The target is a redoxin domain-containing protein from Opitutaceae.

Target sequence: MHRLILILALFGGSRSFANQPPLPTGKDLDGQIVAPFNPSSEIRAVVLFFTAPDCPIANRYAPAIQRLAREFEEHHIQSWLVYADDLADADAIRKHRSDFDFELPAVIDRSFGIADYVQADVTPEAIVIVFSEESRAPTVVYRGRIDDQYQDFGKYRPVATQHDLRDLLEQIAAGNVPRLTTTKAIGCYIPRPLLR

Starting nanobody, numbered sequentially along the chain: QVQLVESGGGLVQAGGSLRLSCAASGIISILRSMGWYRQAPGKERELVAGIRLALGTTYYADSVKGRFTISRDNAKNTVYLQMNSLKPEDTAVYYCAAKSYGAPEFNYWGQGTQVTVSS

The two are predicted to dock like this:
Amino acid sequence: MHRLILILALFGGSRSFANQPPLPTGKDLDGQIVAPFNPSSEIRAVVLFFTAPDCPIANRYAPAIQRLAREFEEHHIQSWLVYADDLADADAIRKHRSDFDFELPAVIDRSFGIADYVQADVTPEAIVIVFSEESRAPTVVYRGRIDDQYQDFGKYRPVATQHDLRDLLEQIAAGNVPRLTTTKAIGCYIPRPLLR
Amino acid sequence: QVQLVESGGGLVQAGGSLRLSCAASGIISILRSMGWYRQAPGKERELVAGIRLALGTTYYADSVKGRFTISRDNAKNTVYLQMNSLKPEDTAVYYCAAKSYGAPEFNYWGQGTQVTVSS
């Protein structure tokens, strides 16, 4: 039966594949569509760093984000800054990137489709996605904090003692496919639409 | 922790103007947003206008766009609501509200100030 998608839409014995929603996209600062979940074939993994220009905790992590993005780029790990904000101000984002010398690409997630798909709640929060070699299907393998420097909002260590994201990226760079790890991210809530 | 004090409410004729003020005090460094809600008799409370304090980005309910302006003075930790072309439908108790960085919703509230627009 070469109607596999139509057969699956017509009730195969497993979960239906008909009407699967497309993978979410966003826009860059020039308004062009960008697709973090459909990278070029040489990319082994994608890291999403949720951030906001007015989040003090996210801004404290900006140097670490930049170092991680640079360090793992040579391992075919592509990193994105994700600005999940329906009121995103492109000039504020451009200033934010200039102030912190960010070189990694930015995606504006005005619909929150990216944040919802990966279940991000705060800034800073990191999501790591790996892609199957056969189908290039995305799989989330990490969701959470960059490190343990913040114990709670307003409470932090001088120096992090656990480097959860770095440790996971090192496994991927070594050729391992880690199981999903989740940690609690401390930060500013993603600014979802105001209540009516 | 944070206290919000409104001022500037009162009685005004339709077509007139009022300016509301909201002064924040306490641990104000935790505040991300401030705004104004209103509640008319028999109605649910609704967001009127909001501002991101660090960015200056503003939001307005459709019913007040072009008539109301929210602004901030970060040196005084105060936000203002300039209300022009007032209508009887704008009659309500107006509440100042603030949202901290660690909260998903507005979590600090003033006592409210009455605005009455006579026809």

All structures and changes in binding described here are computed predictions rather than measurements.

With G102→Y in the binder's CDR3, predicted affinity rises. The glycine only grazes target F153, G187 and Y189, whereas the tyrosine rests against F153, taking over that contact from binder Y101. Binder R32 also gains contact with target P191. A side chain at 102 probably helps by covering the exposed phenyl ring, and this becomes the working design.

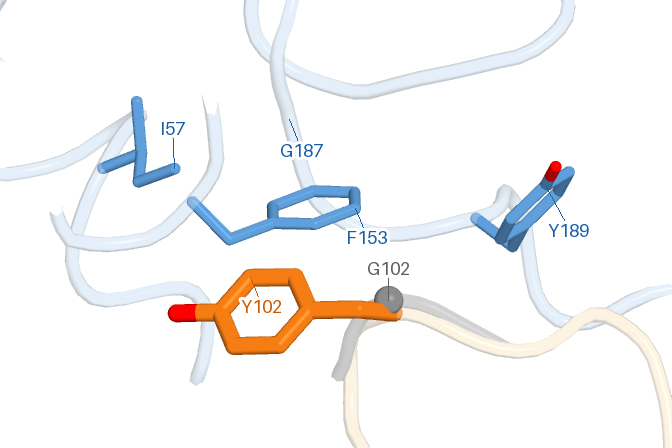
G102→Y near target F153, G187 and Y189, with the old side chain in gray, the new one in orange and target residues in blue. Only one of the repeated predictions is pictured each time, with dashes for its possible hydrogen bonds; the text counts only contacts that most of the models share.

The design with Y102→W/F106→Y is predicted to bind worse and is set aside. Tryptophan meets target F153 as tyrosine did, so the larger ring finds no new partner. Binder Y106 merely brushes target L194, and binder Y59 loses contact with target L87.

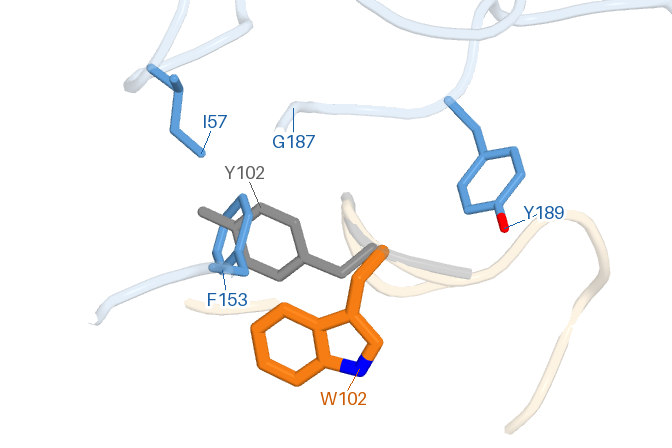
Y102→W beside target I57, F153, G187 and Y189.

Predicted affinity falls with L55→G/Y102→F/E105→V, which is not kept. Phenylalanine preserves the contact with target F153, V105 reaches target L194, and binder R52 gains target L87. However, glycine in CDR2 gives up the leucine's packing against target D54, and binder Y101 loses target P56. These losses may outweigh the gains, though no single substitution can be blamed.

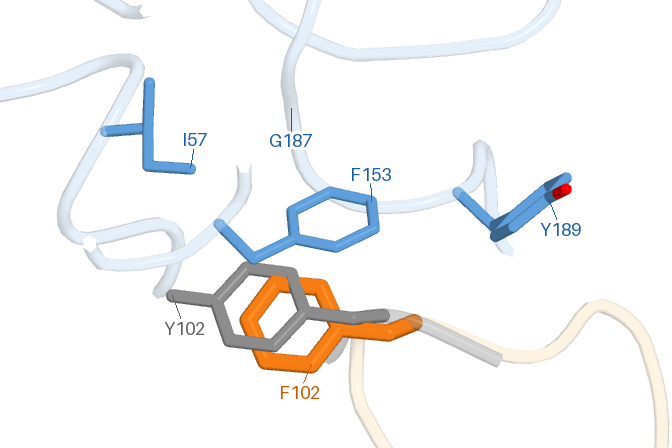
Y102→F beside target I57, F153, G187 and Y189.

R52→K makes predicted affinity fall sharply, so the arginine stays. In CDR2 it forms salt bridges with target D54 and D85, whereas lysine holds only D85, and the binder shifts on the target. The broad guanidinium group seems able to span the aspartates in a way that lysine's compact amine cannot, despite the equal charge.

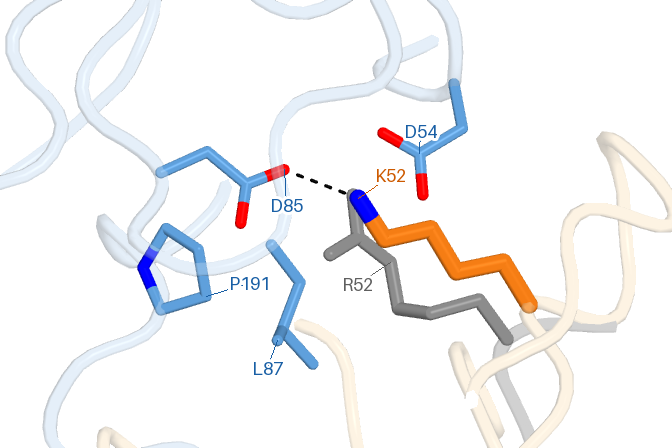
R52→K with target D54, D85, L87 and P191.

R52→N/K99→W is predicted to bind much worse and is dropped. The short, neutral asparagine replaces the salt bridges with a hydrogen bond to target D54. In a shifted pose, W99 lies against target P193 and L194, while binder L55 and T57 reach target P53 and D89, respectively. As with lysine, losing the arginine is a likely cause, although the tryptophan may contribute.

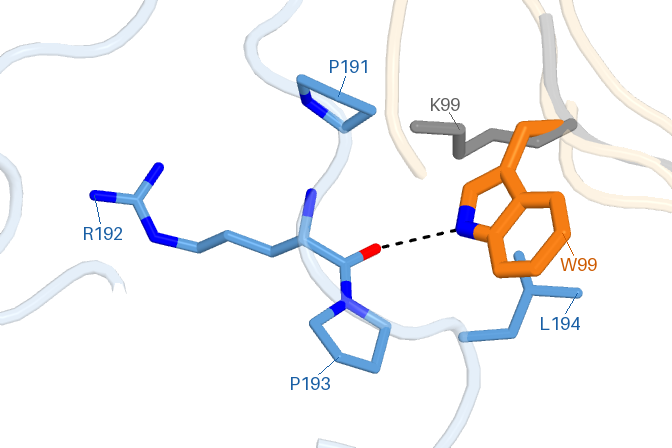
K99→W near target P191, R192, P193 and L194, with the old binder laid onto the new pose.

For Y101→W/A103→P, predicted affinity falls steeply, and the pair is discarded. In the working design, binder Y101 sits against target D54, P56 and C188, hydrogen-bonds to the D54 backbone and pairs its own backbone with that of target Y189. A103 has only a glancing contact with Y189. The variant cannot be placed reliably, so its contacts are unknown, but a bulkier ring or a proline constraint could each disturb this loop.

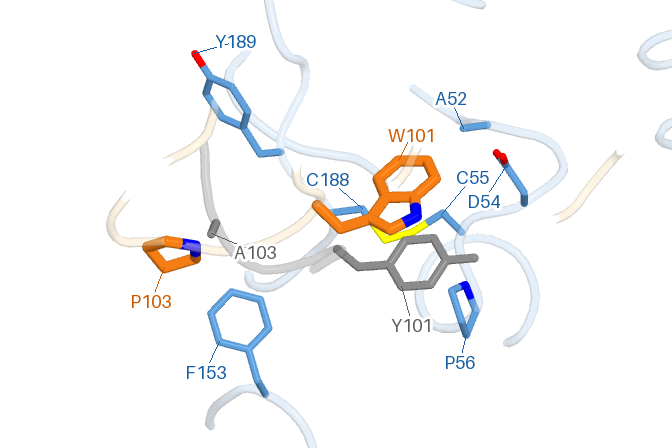
Y101→W/A103→P with target D54, C55, P56, F153, C188 and Y189.

T57→P in CDR2 is predicted to bind worse, and the working design is unchanged. Threonine lies against target L87, which proline hardly reaches. Binder R52 picks up contact with L87, but the weaker packing at 57, or proline's restriction of the backbone, apparently costs more.

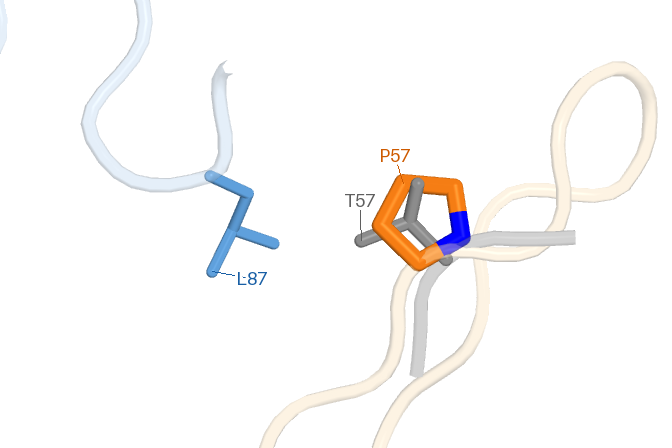
T57→P next to target L87.

R32→N in CDR1 leaves predicted affinity about the same and is not adopted. Arginine forms a salt bridge with target D54, hydrogen-bonds to the backbone of target Y189 and touches target P191. Asparagine offers only a hydrogen bond to D54. The contacts do not explain why this costs so little, but the charge appears less important here than at binder position 52.

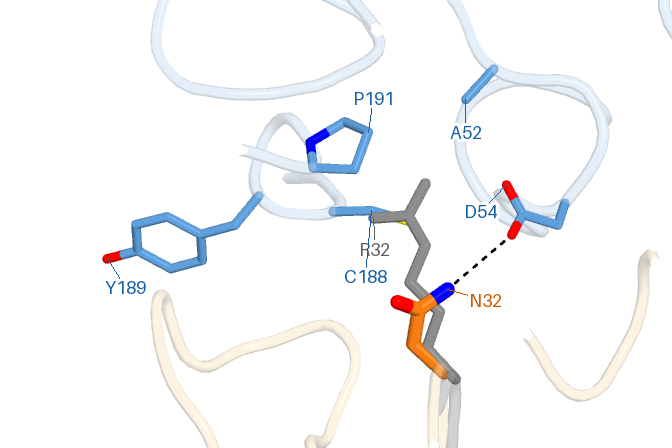
R32→N among target A52, D54, C188, Y189 and P191.

With L55→A/Y102→P, the binder is predicted to bind much worse, and neither substitution is retained. No dependable pose emerges. Alanine trims the side chain that lay against target D54, while proline removes the ring that met target F153 and constrains the backbone beside binder Y101. Either could be responsible.

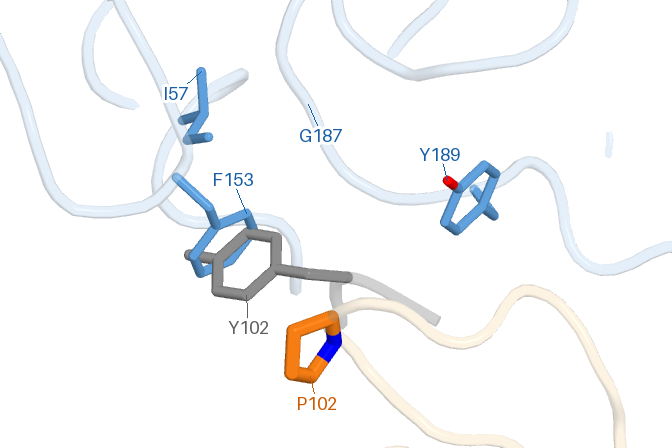
Y102→P beside target I57, F153, G187 and Y189.

Predicted affinity rises with T58→A/Y102→Q/P104→R, giving a new working design. Binder R104 keeps the proline's contact with target Y189 and adds a salt bridge to target D121. Glutamine still lies against target F153, so that contact does not require a ring, and binder Y101 regains F153 as well. Position 58 has no stable target contact before or after. The salt bridge is a plausible source of the gain, but it is not tested alone.

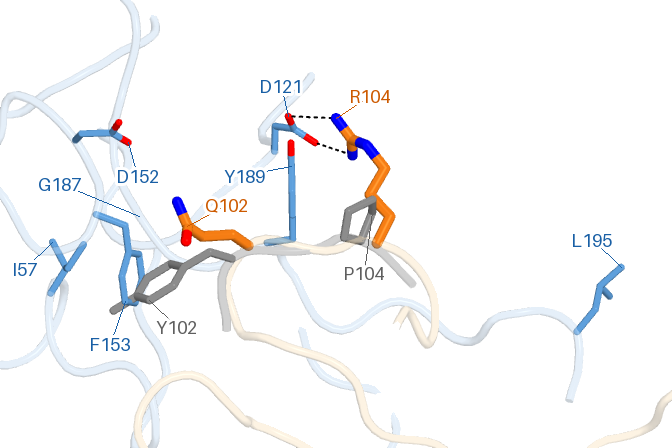
Y102→Q/P104→R with target D121, D152, F153, G187, Y189 and L195.

T57→L/K99→L is predicted to bind better, and both substitutions are carried forward. Binder L57 extends the threonine's contact with target L87 to A88, suiting these nonpolar side chains, and binder L55 now also meets target P53. At 99, lysine skims target R192 and L194, and leucine skims only L194. The gain could come from fuller CDR2 packing, from removing a positive charge near R192, or from both.

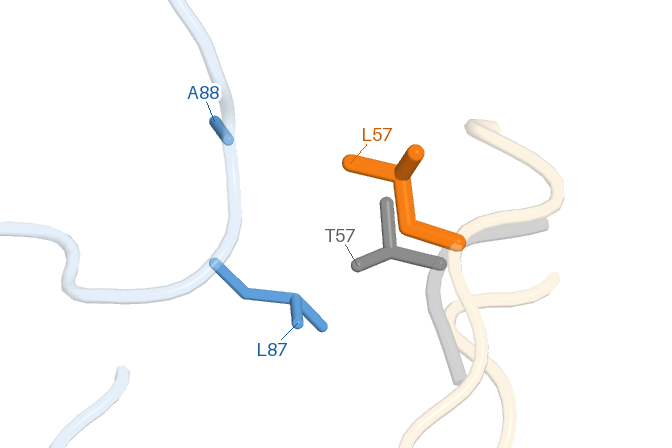
T57→L beside target L87 and A88.

After E105→Q, predicted affinity is essentially unchanged, and the glutamate remains. It makes only light contact with target L194, as glutamine does with L194 and L195. The charge at this CDR3 position seems to matter little.

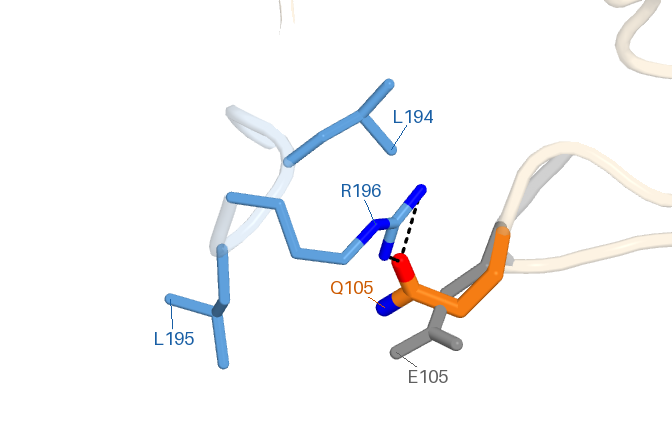
E105→Q near target L194, L195 and R196.

L55→Y/Y101→R brings a large fall in predicted affinity and is rejected. Binder R101 preserves the hydrogen bonds to the target backbone and the contacts with target P56 and C188, but loses the ring's packing against D54 and F153. Binder Y55 leaves target P53 and D54 for A92, and binder L57 loses target L87 and A88. Preserving those hydrogen bonds is apparently not enough when packing deteriorates in both CDR2 and CDR3.

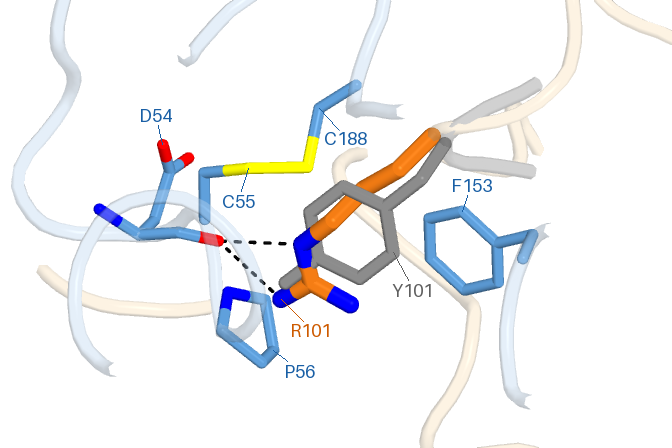
Y101→R with target D54, C55, P56, F153 and C188.

The design carrying R52→Y/Y101→L/R104→M is predicted to bind far worse and is not kept. It gives up the salt bridges to target D54, D85 and D121, along with the tyrosine's hydrogen bonds. The binder settles in a different pose, with Y52 against target P21, D116 and Y117, M104 against target Y117 and V140, and L101 just reaching target Q119. Too little probably remains to hold the original orientation.

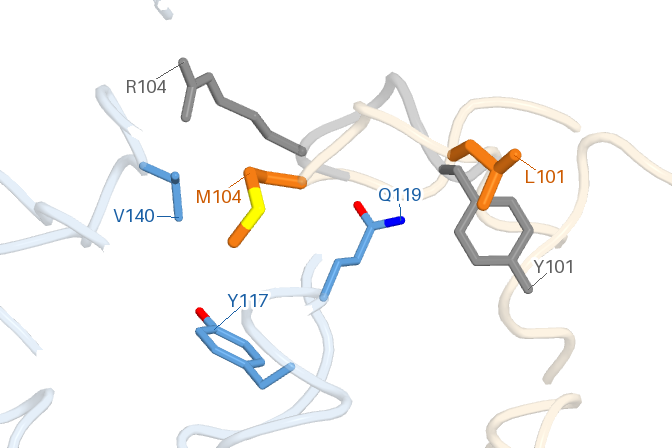
Y101→L/R104→M near target Y117, Q119 and V140, with the old binder laid onto the new pose.

L99→V makes no appreciable difference to predicted affinity, so leucine is retained. Both side chains only graze target L194, which suggests that the small difference in their size is unimportant.

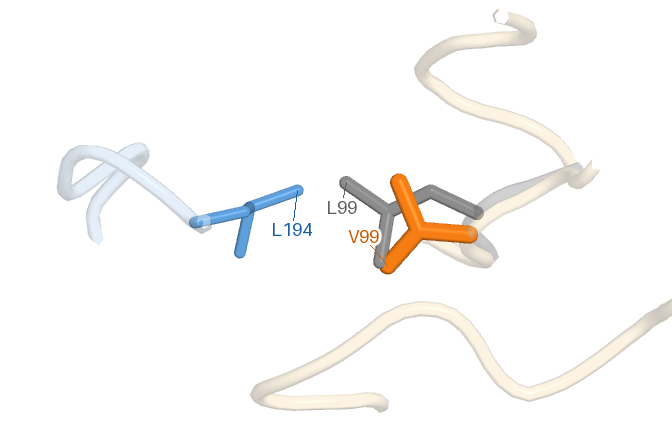
L99→V near target L194.

The best design overall carries T57→L/T58→A/K99→L/G102→Q/P104→R. It is predicted to bind far better than the starting nanobody, and its modelled interface is confident.

Final sequence: QVQLVESGGGLVQAGGSLRLSCAASGIISILRSMGWYRQAPGKERELVAGIRLALGLAYYADSVKGRFTISRDNAKNTVYLQMNSLKPEDTAVYYCAALSYQAREFNYWGQGTQVTVSS

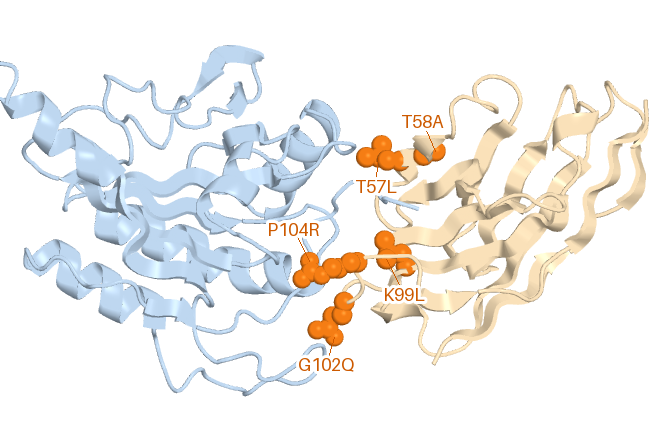
The final complex, with the target in pale blue, the binder in pale orange and side chains that differ from the start as orange spheres.

Against this target, the predictions favor arginine at binder position 52, spanning target D54 and D85, and tyrosine at 101, lying against target P56, F153 and C188 while hydrogen-bonding to the backbone of D54 and Y189. The evidence for R52 is direct, whereas Y101 is only ever replaced alongside other residues. Around these, the favored designs place tyrosine or glutamine at 102 against target F153, arginine at 104 to reach target D121, and leucines at 55 and 57 to cover target P53, D54, L87 and A88. Binder Y37, Y59 and F106 add contacts with target R196, L87 and L194, respectively. There is latitude for asparagine at 32, valine at 99 and glutamine at 105. The predictions argue against replacing R52, even with lysine, and against proline at 57. Less directly, they also disfavor replacing Y101, shrinking or enlarging L55, and placing proline at 102 or 103.